Student: The target is translation machinery-associated protein 16 isoform X1 from Monomorium pharaonis.

Target sequence: MTGIKGKGKKDLLKTKKILHPNSRKINAIVKRSHKSANKQKSKLLNTIKHQLVGEKLMWFKQNMFPDECQWSEFDLADLLIKYIGRNDEELEQIEIKRSIGRRGRQHASREDVILMTKKEEQTQFDTCGIEIPNLFNRKQREMLRDWDGDLKLLPNFKFRRFGRKHLTDAVNREMQRIEKDG

Starting nanobody, numbered sequentially: QVQLVESGGGSVQAGGSLRLSCAASGSISNILIMGWFRQAPGKEREGVAALLIQIGSTYYADSVKGRFTVSLDNAKNTVYLQMNSLKPEDTALYYCAARLFDSRGDGSFVDSAYWGQGTQVTVSA

Predicted structure:
Amino acid sequence: MTGIKGKGKKDLLKTKKILHPNSRKINAIVKRSHKSANKQKSKLLNTIKHQLVGEKLMWFKQNMFPDECQWSEFDLADLLIKYIGRNDEELEQIEIKRSIGRRGRQHASREDVILMTKKEEQTQFDTCGIEIPNLFNRKQREMLRDWDGDLKLLPNFKFRRFGRKHLTDAVNREMQRIEKDG
Amino acid sequence: QVQLVESGGGSVQAGGSLRLSCAASGSISNILIMGWFRQAPGKEREGVAALLIQIGSTYYADSVKGRFTVSLDNAKNTVYLQMNSLKPEDTALYYCAARLFDSRGDGSFVDSAYWGQGTQVTVSA
């Protein structure tokens, strides 16, 4: 219709006629406004998805080990577990404030968001893996280190999934390793 | 710092059972993996079983699979190795080992782990 839906609004205003309620023109305008609204919703969701990926990558940029270290599945597992638990200090502060008894439900919405996020990330770790740039690739680590947060550069990263399976395989290899003890 | 204290070793006849314990103290919230290794005289140290504390997965060497079980008592911060149907070939010095978060090494569990003193298991024919 008008204003809210842009193109549909302009078309209706341009006619300056009282349209019959069930006319073909009104039905066409309604259909176009639904399509425009769905496109805008999809665009917003994609923008939010990119922002969330960007926040994840910024955390890994700030917390990944120096390049001098030889990266292993154990180092990556350590980093992933730290990532899943990154808000644990905040959870502890919320619990401390609740135990004092002044406002039992204060921060309940924030607490719920943190717990839901942590549960989802733990599930990803336990199943399909958490999707991050391939930190075993030196060029990918270097690119992440130099990244300034520009979301347009996200397609340059080579994403892989890492989780329980990768750590499990690494432990199995270590348990099969034979080493002479002097 | 993590300290590991093994117990439960001893002598037993073939077909018998023993239960080894590994009590962990110190900064135990940082433990990623706890494992059992063994070394017989004149032989190389070999992995026996491991428990990934954070995710609950377990691993066993083929030679002990079905006979040995690793488990965790969170309340006591103790990992157990239940050894059933023991054979003379199981005779060895058994070590508990733990790898922590934030341990930086070459990616080797053995090189970056904290180790217990070992407990002797002897299985007579």

Tutor: All structures and effects here come from computation, not from experiment.

Student: Tell me whether p.Ile55Pro/p.Tyr59Trp/p.Arg99Pro/p.Val110Arg leaves predicted binding better or worse. In the nanobody's CDR2, Ile55 touches target Phe125 and Arg164, and Tyr59 touches Val171 and Asn172. In CDR3, Arg99 meets target Phe74 and Asp75, while Val110 grazes Glu174, Arg177 and Glu179.

Tutor: Worse, by prediction, with no reliable pose. The prolines may distort their loops, but no single replacement can be blamed.

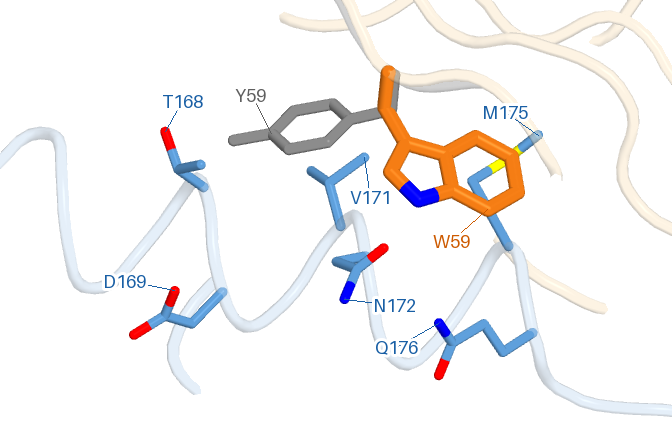
Binder p.Tyr59Trp near target Val171, Asn172 and Met175, with the old side chain gray, the new orange and target residues blue. Throughout, dashed lines are the polar contacts of just the one model drawn; the text follows the consensus of the predictions, so the two can differ.

Student: With p.Gln54Glu, would you expect a stronger or weaker binder? Gln54, in CDR2, rests against target Ile81.

Tutor: Weaker in the model, which finds no convincing placement. Glutamate keeps the shape but adds a charge, which probably sits poorly beside hydrophobic Ile81.

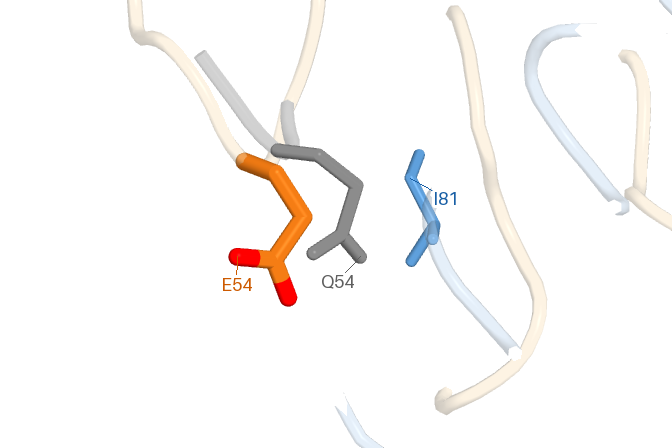
Binder p.Gln54Glu beside target Ile81.

Student: Is p.Tyr59His expected to strengthen binding? The tyrosine lies on target Val171 and Asn172.

Tutor: No, predicted binding weakens, and the pose is uncertain. A smaller, more polar ring may cover that helix less well.

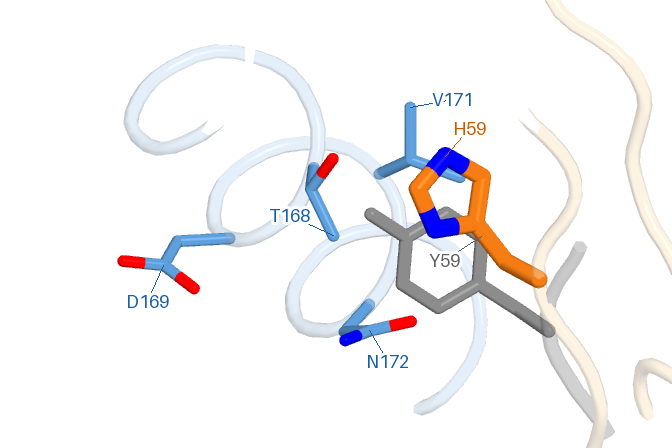
Binder p.Tyr59His near target Thr168, Val171 and Asn172.

Student: Is modelled binding worse or better with p.Phe101Gln? This CDR3 ring contacts target Asp78 and Ile81.

Tutor: Far better, computationally, so this mutant becomes the current lead. Gln101 keeps only Asp78, while binder Leu32 gains target Phe74. A flexible polar side chain likely suits the aspartate better than a bulky ring.

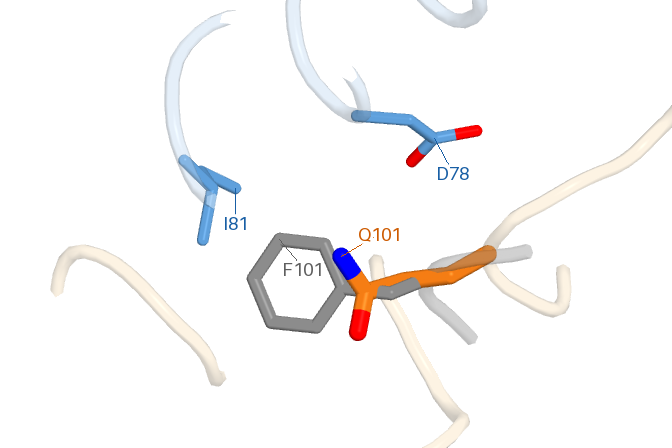
Binder p.Phe101Gln with target Asp78 and Ile81.

Student: Before I order p.Leu52Gly/p.Gln54Tyr/p.Asp102Arg/p.Val110Gln, is it expected to hurt binding? In CDR2, Leu52 touches target Leu167 and Val171, and Gln54 starts out by Ile81. Asp102 and Val110, in CDR3, make backbone hydrogen bonds with target Asp78 and Glu174, respectively.

Tutor: Yes, predicted binding suffers badly, and no trustworthy pose emerges. Losing leucine's hydrophobic bulk could contribute, but the four effects cannot be separated.

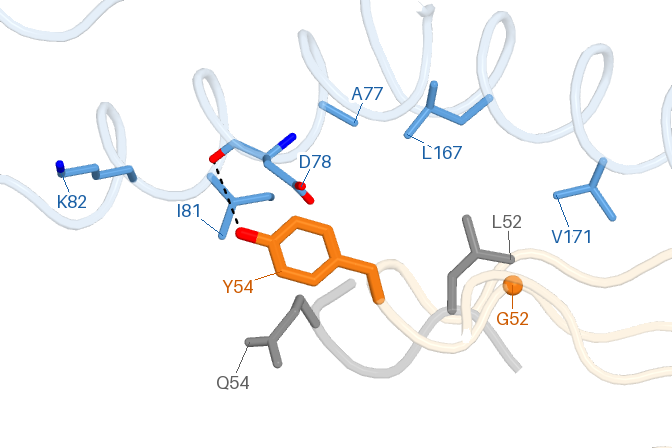
Binder p.Leu52Gly/p.Gln54Tyr near target Ile81, Leu167 and Val171.

Student: Does p.Gly105Val leave computed binding better or worse than the current lead? This CDR3 glycine has a backbone hydrogen bond with target Asp75.

Tutor: Far worse in the model, which cannot place it reliably. Branched valine may crowd the loop or forbid a bend that glycine allows.

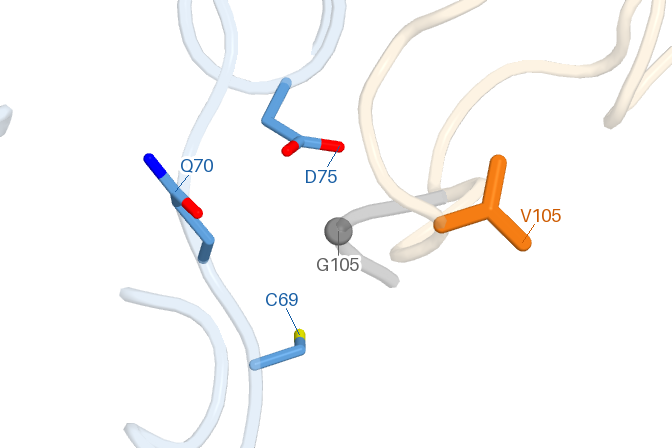
Binder p.Gly105Val near target Cys69, Gln70 and Asp75.

Student: Would you expect p.Arg99Leu to make a stronger or weaker binder? Arg99 now touches target Phe74 and forms salt bridges with Asp75 and Asp78.

Tutor: Much weaker, by prediction. The binder shifts, Leu99 only brushes target Ile178, and binder Asp111 loses its salt bridge with target Arg177. In this background, nothing seems to make up for the lost charge pairs.

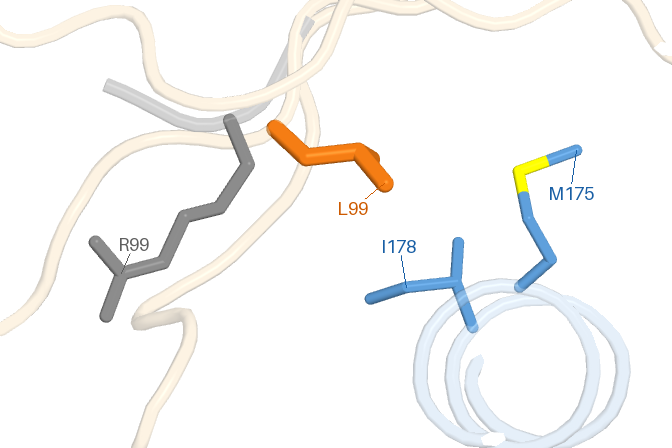
Binder p.Arg99Leu near target Met175 and Ile178.

Student: Does p.Phe109Leu strengthen predicted binding? Phe109, in CDR3, contacts target Phe74, Glu174 and Met175, with a backbone hydrogen bond to Glu174.

Tutor: No, modelled binding gets weaker. Leucine keeps the other contacts but loses Met175, and binder Arg99 loses its bridge to target Asp78. The smaller side chain may underfill the space in this pose.

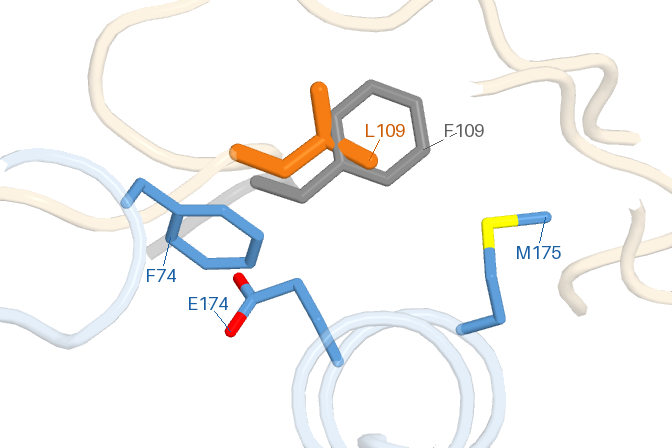
Binder p.Phe109Leu with target Phe74, Glu174 and Met175.

Student: Is computed binding worse or better with p.Gln101Tyr? The glutamine sits against target Asp78.

Tutor: Predicted to be worse. Tyr101 touches target Phe74 and hydrogen-bonds to Asp75, but the binder moves, and its Ile55 loses a backbone hydrogen bond with target Arg164. Both rings trail glutamine here, suggesting that aromatic bulk fits poorly.

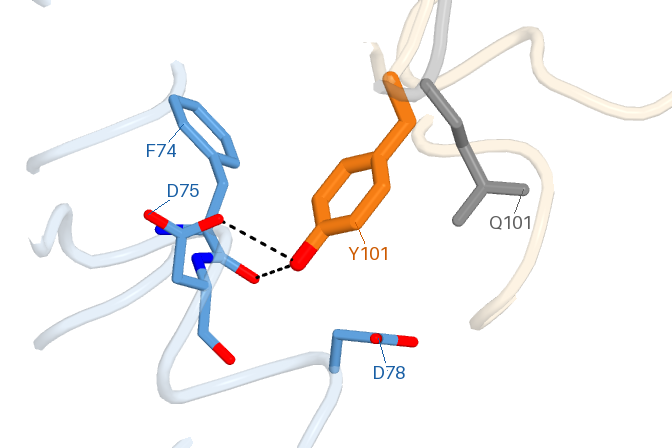
Binder p.Gln101Tyr with target Phe74, Asp75 and Asp78.

Student: Is p.Leu52Phe/p.Arg99Gln/p.Arg104Val/p.Gly105Asn expected to hurt binding? Leu52 lies on target Leu167 and Val171. In CDR3, Arg99 holds target Phe74, Asp75 and Asp78, Arg104 grazes Cys69, and Gly105 bonds with Asp75.

Tutor: Yes, computed binding falls sharply, without a dependable pose. Positions 99 and 105 have each proved sensitive alone, so either might contribute.

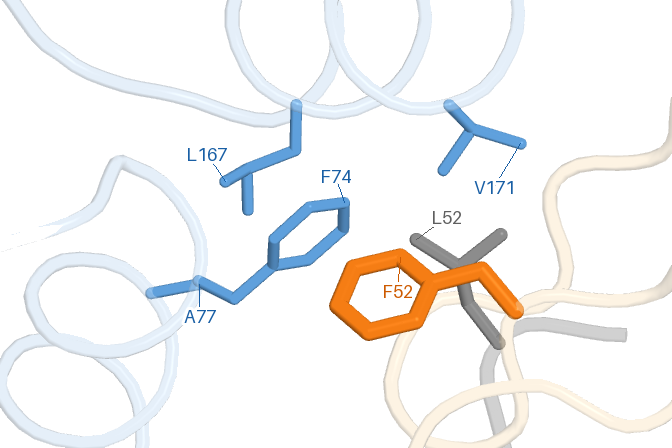
Binder p.Leu52Phe near target Phe74, Leu167 and Val171.

Student: Tell me whether p.Met34Val/p.Ser57Ile/p.Arg99Leu/p.Phe109Leu is predicted to bind better or worse. Met34, in CDR1, has no stable target contact, and Ser57, in CDR2, hydrogen-bonds to target Arg164. Arg99 still meets target Phe74, Asp75 and Asp78, and Phe109 meets Phe74, Glu174 and Met175.

Tutor: Better, by prediction, and all four carry forward. In a shifted pose, Ile57 nestles against target Phe125, Arg164, Leu167 and Thr168. Leu99 reaches target Ile178, Leu109 keeps Phe74 and Glu174, and Val34 stays off the interface. Both leucines do harm alone, so context matters. The hydrophobic packing of Ile57 plausibly helps, but no mutant isolates it.

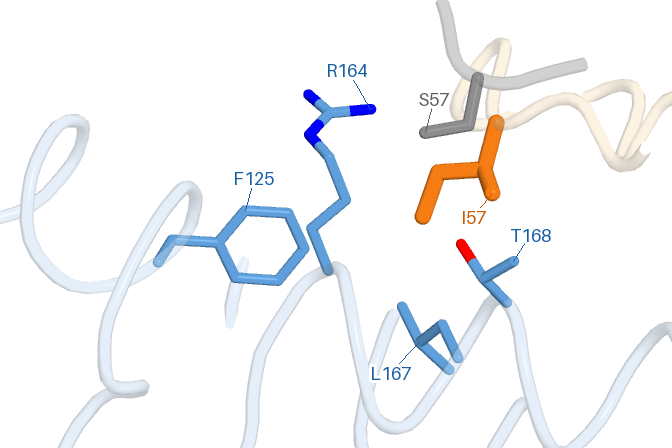
Binder p.Ser57Ile with target Phe125, Arg164, Leu167 and Thr168.

Student: Would you expect p.Leu52Met/p.Gln54His/p.Leu109Arg/p.Ala113Phe to be stronger or weaker? Leu52 now touches target Phe74 and Val171, Gln54 grazes Asp78, and Leu109 touches Phe74 and Glu174. Ala113, in CDR3, has a backbone hydrogen bond with target Asp181.

Tutor: Weaker, in the model. Met52 keeps both contacts, His54 has no lasting one, and Phe113 lies on target Ile178, Asp181 and Gly182. Arg109 trades its packing for a place near target Arg177, so repulsion is one possible cause.

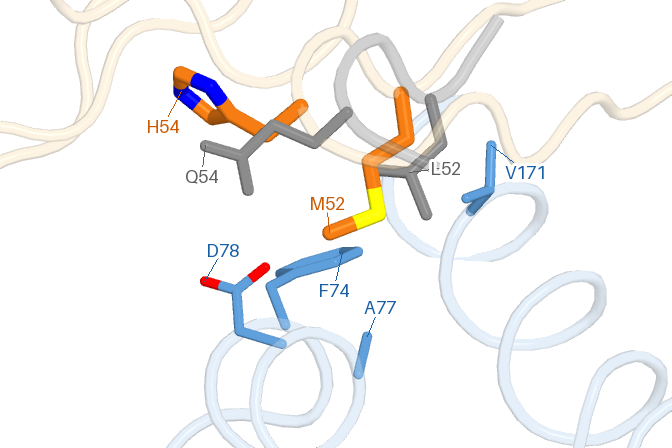
Binder p.Leu52Met/p.Gln54His near target Phe74, Asp78 and Val171.

Student: Does p.Tyr59Gln/p.Leu99Phe/p.Val110Ile/p.Asp111Val strengthen modelled binding? Tyr59 touches target Thr168 and hydrogen-bonds to Asn172. In CDR3, Leu99 touches target Ile178, Val110 brushes Arg177, and Asp111 has a backbone hydrogen bond with Arg177.

Tutor: No, predicted binding gets far weaker and the pose moves. Gln59 keeps only target Thr168, Phe99 stays on Ile178, Ile110 drifts out of contact, and Val111 meets Glu174. The lost hydrogen bonds may matter, though the blame cannot be divided.

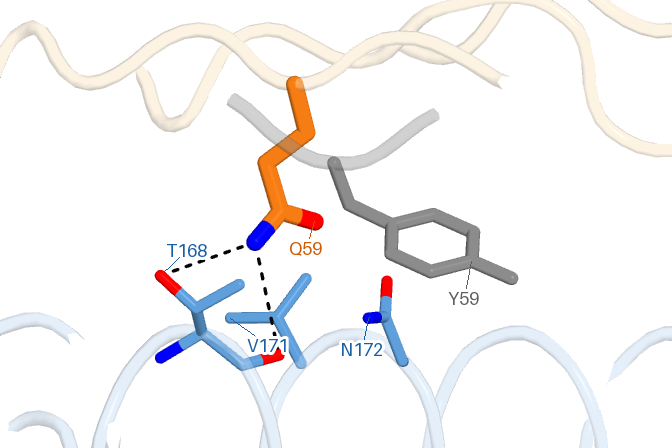
Binder p.Tyr59Gln near target Thr168, Val171 and Asn172.

Student: Is predicted binding worse or better with p.Arg104Pro? This CDR3 arginine has no consistent target contact in the current lead.

Tutor: Better, computationally, and it takes the lead. Pro104 rests on target Phe65. As the binder resettles, its Leu32, Glu44 and Gln54 gain target Asp78, Ile178 and Ile81, respectively, while its Phe37 leaves Ile178 and Glu179. Proline may stiffen the loop while offering a nonpolar face to the aromatic ring.

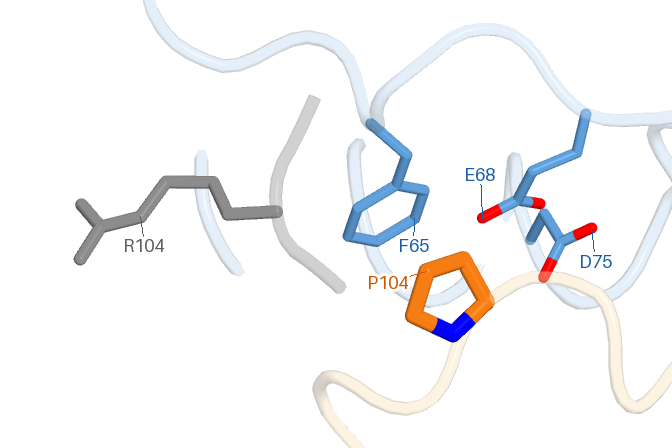
Binder p.Arg104Pro near target Phe65, Glu68 and Asp75.

Student: Is p.Gly105Val expected to hurt binding in this background? The glycine now only skims target Gln70 and Asp75.

Tutor: Yes, predicted binding suffers greatly. Valine just brushes target Cys69 and Gln70, and the binder shifts, its Ile33 leaving target Val171 and its Glu44 leaving Ile178. Glycine's slight contacts hardly explain this, so loop shape is the likelier reason.

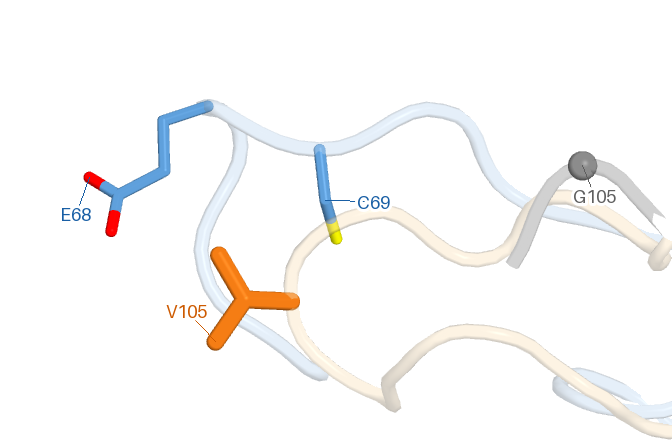
Binder p.Gly105Val near target Glu68 and Cys69.

Student: Which design is best overall?

Tutor: The one with p.Met34Val/p.Ser57Ile/p.Arg99Leu/p.Phe101Gln/p.Arg104Pro/p.Phe109Leu. It is predicted to bind far better than the start, with a confidently modelled interface.

Final sequence: QVQLVESGGGSVQAGGSLRLSCAASGSISNILIVGWFRQAPGKEREGVAALLIQIGITYYADSVKGRFTVSLDNAKNTVYLQMNSLKPEDTALYYCAALLQDSPGDGSLVDSAYWGQGTQVTVSA

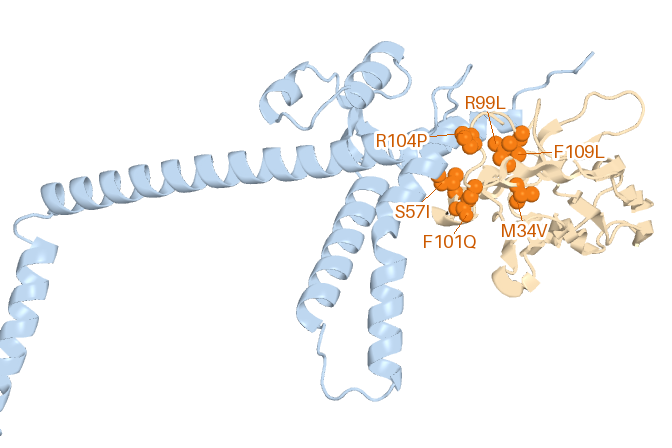
The final complex, with the target pale blue, the binder pale orange and side chains that differ from the start as orange spheres.

Student: What does this target want from a binder?

Tutor: The predictions favor hydrophobic cover across its helices. Binder Leu32, Ile33 and Leu99 gather on target Phe74. Binder Ile55 covers target Ile81 and Phe125, and Ile57 lies along Arg164, Leu167, Thr168 and Val171. Binder Phe37, Ala50 and Tyr59 surround target Met175.

They also favor polar links: backbone hydrogen bonds from binder Leu109 and Val110 to target Glu174, and a salt bridge from binder Asp111 to target Arg177. In CDR3, they prefer glutamine at 101, proline at 104 and glycine at 105.

They disfavor binder glutamate at 54, histidine at 59, aromatic rings at 101 and valine at 105. Leucines at 99 and 109 are favored only in combination with the replacements at 34 and 57, so neither should be copied alone.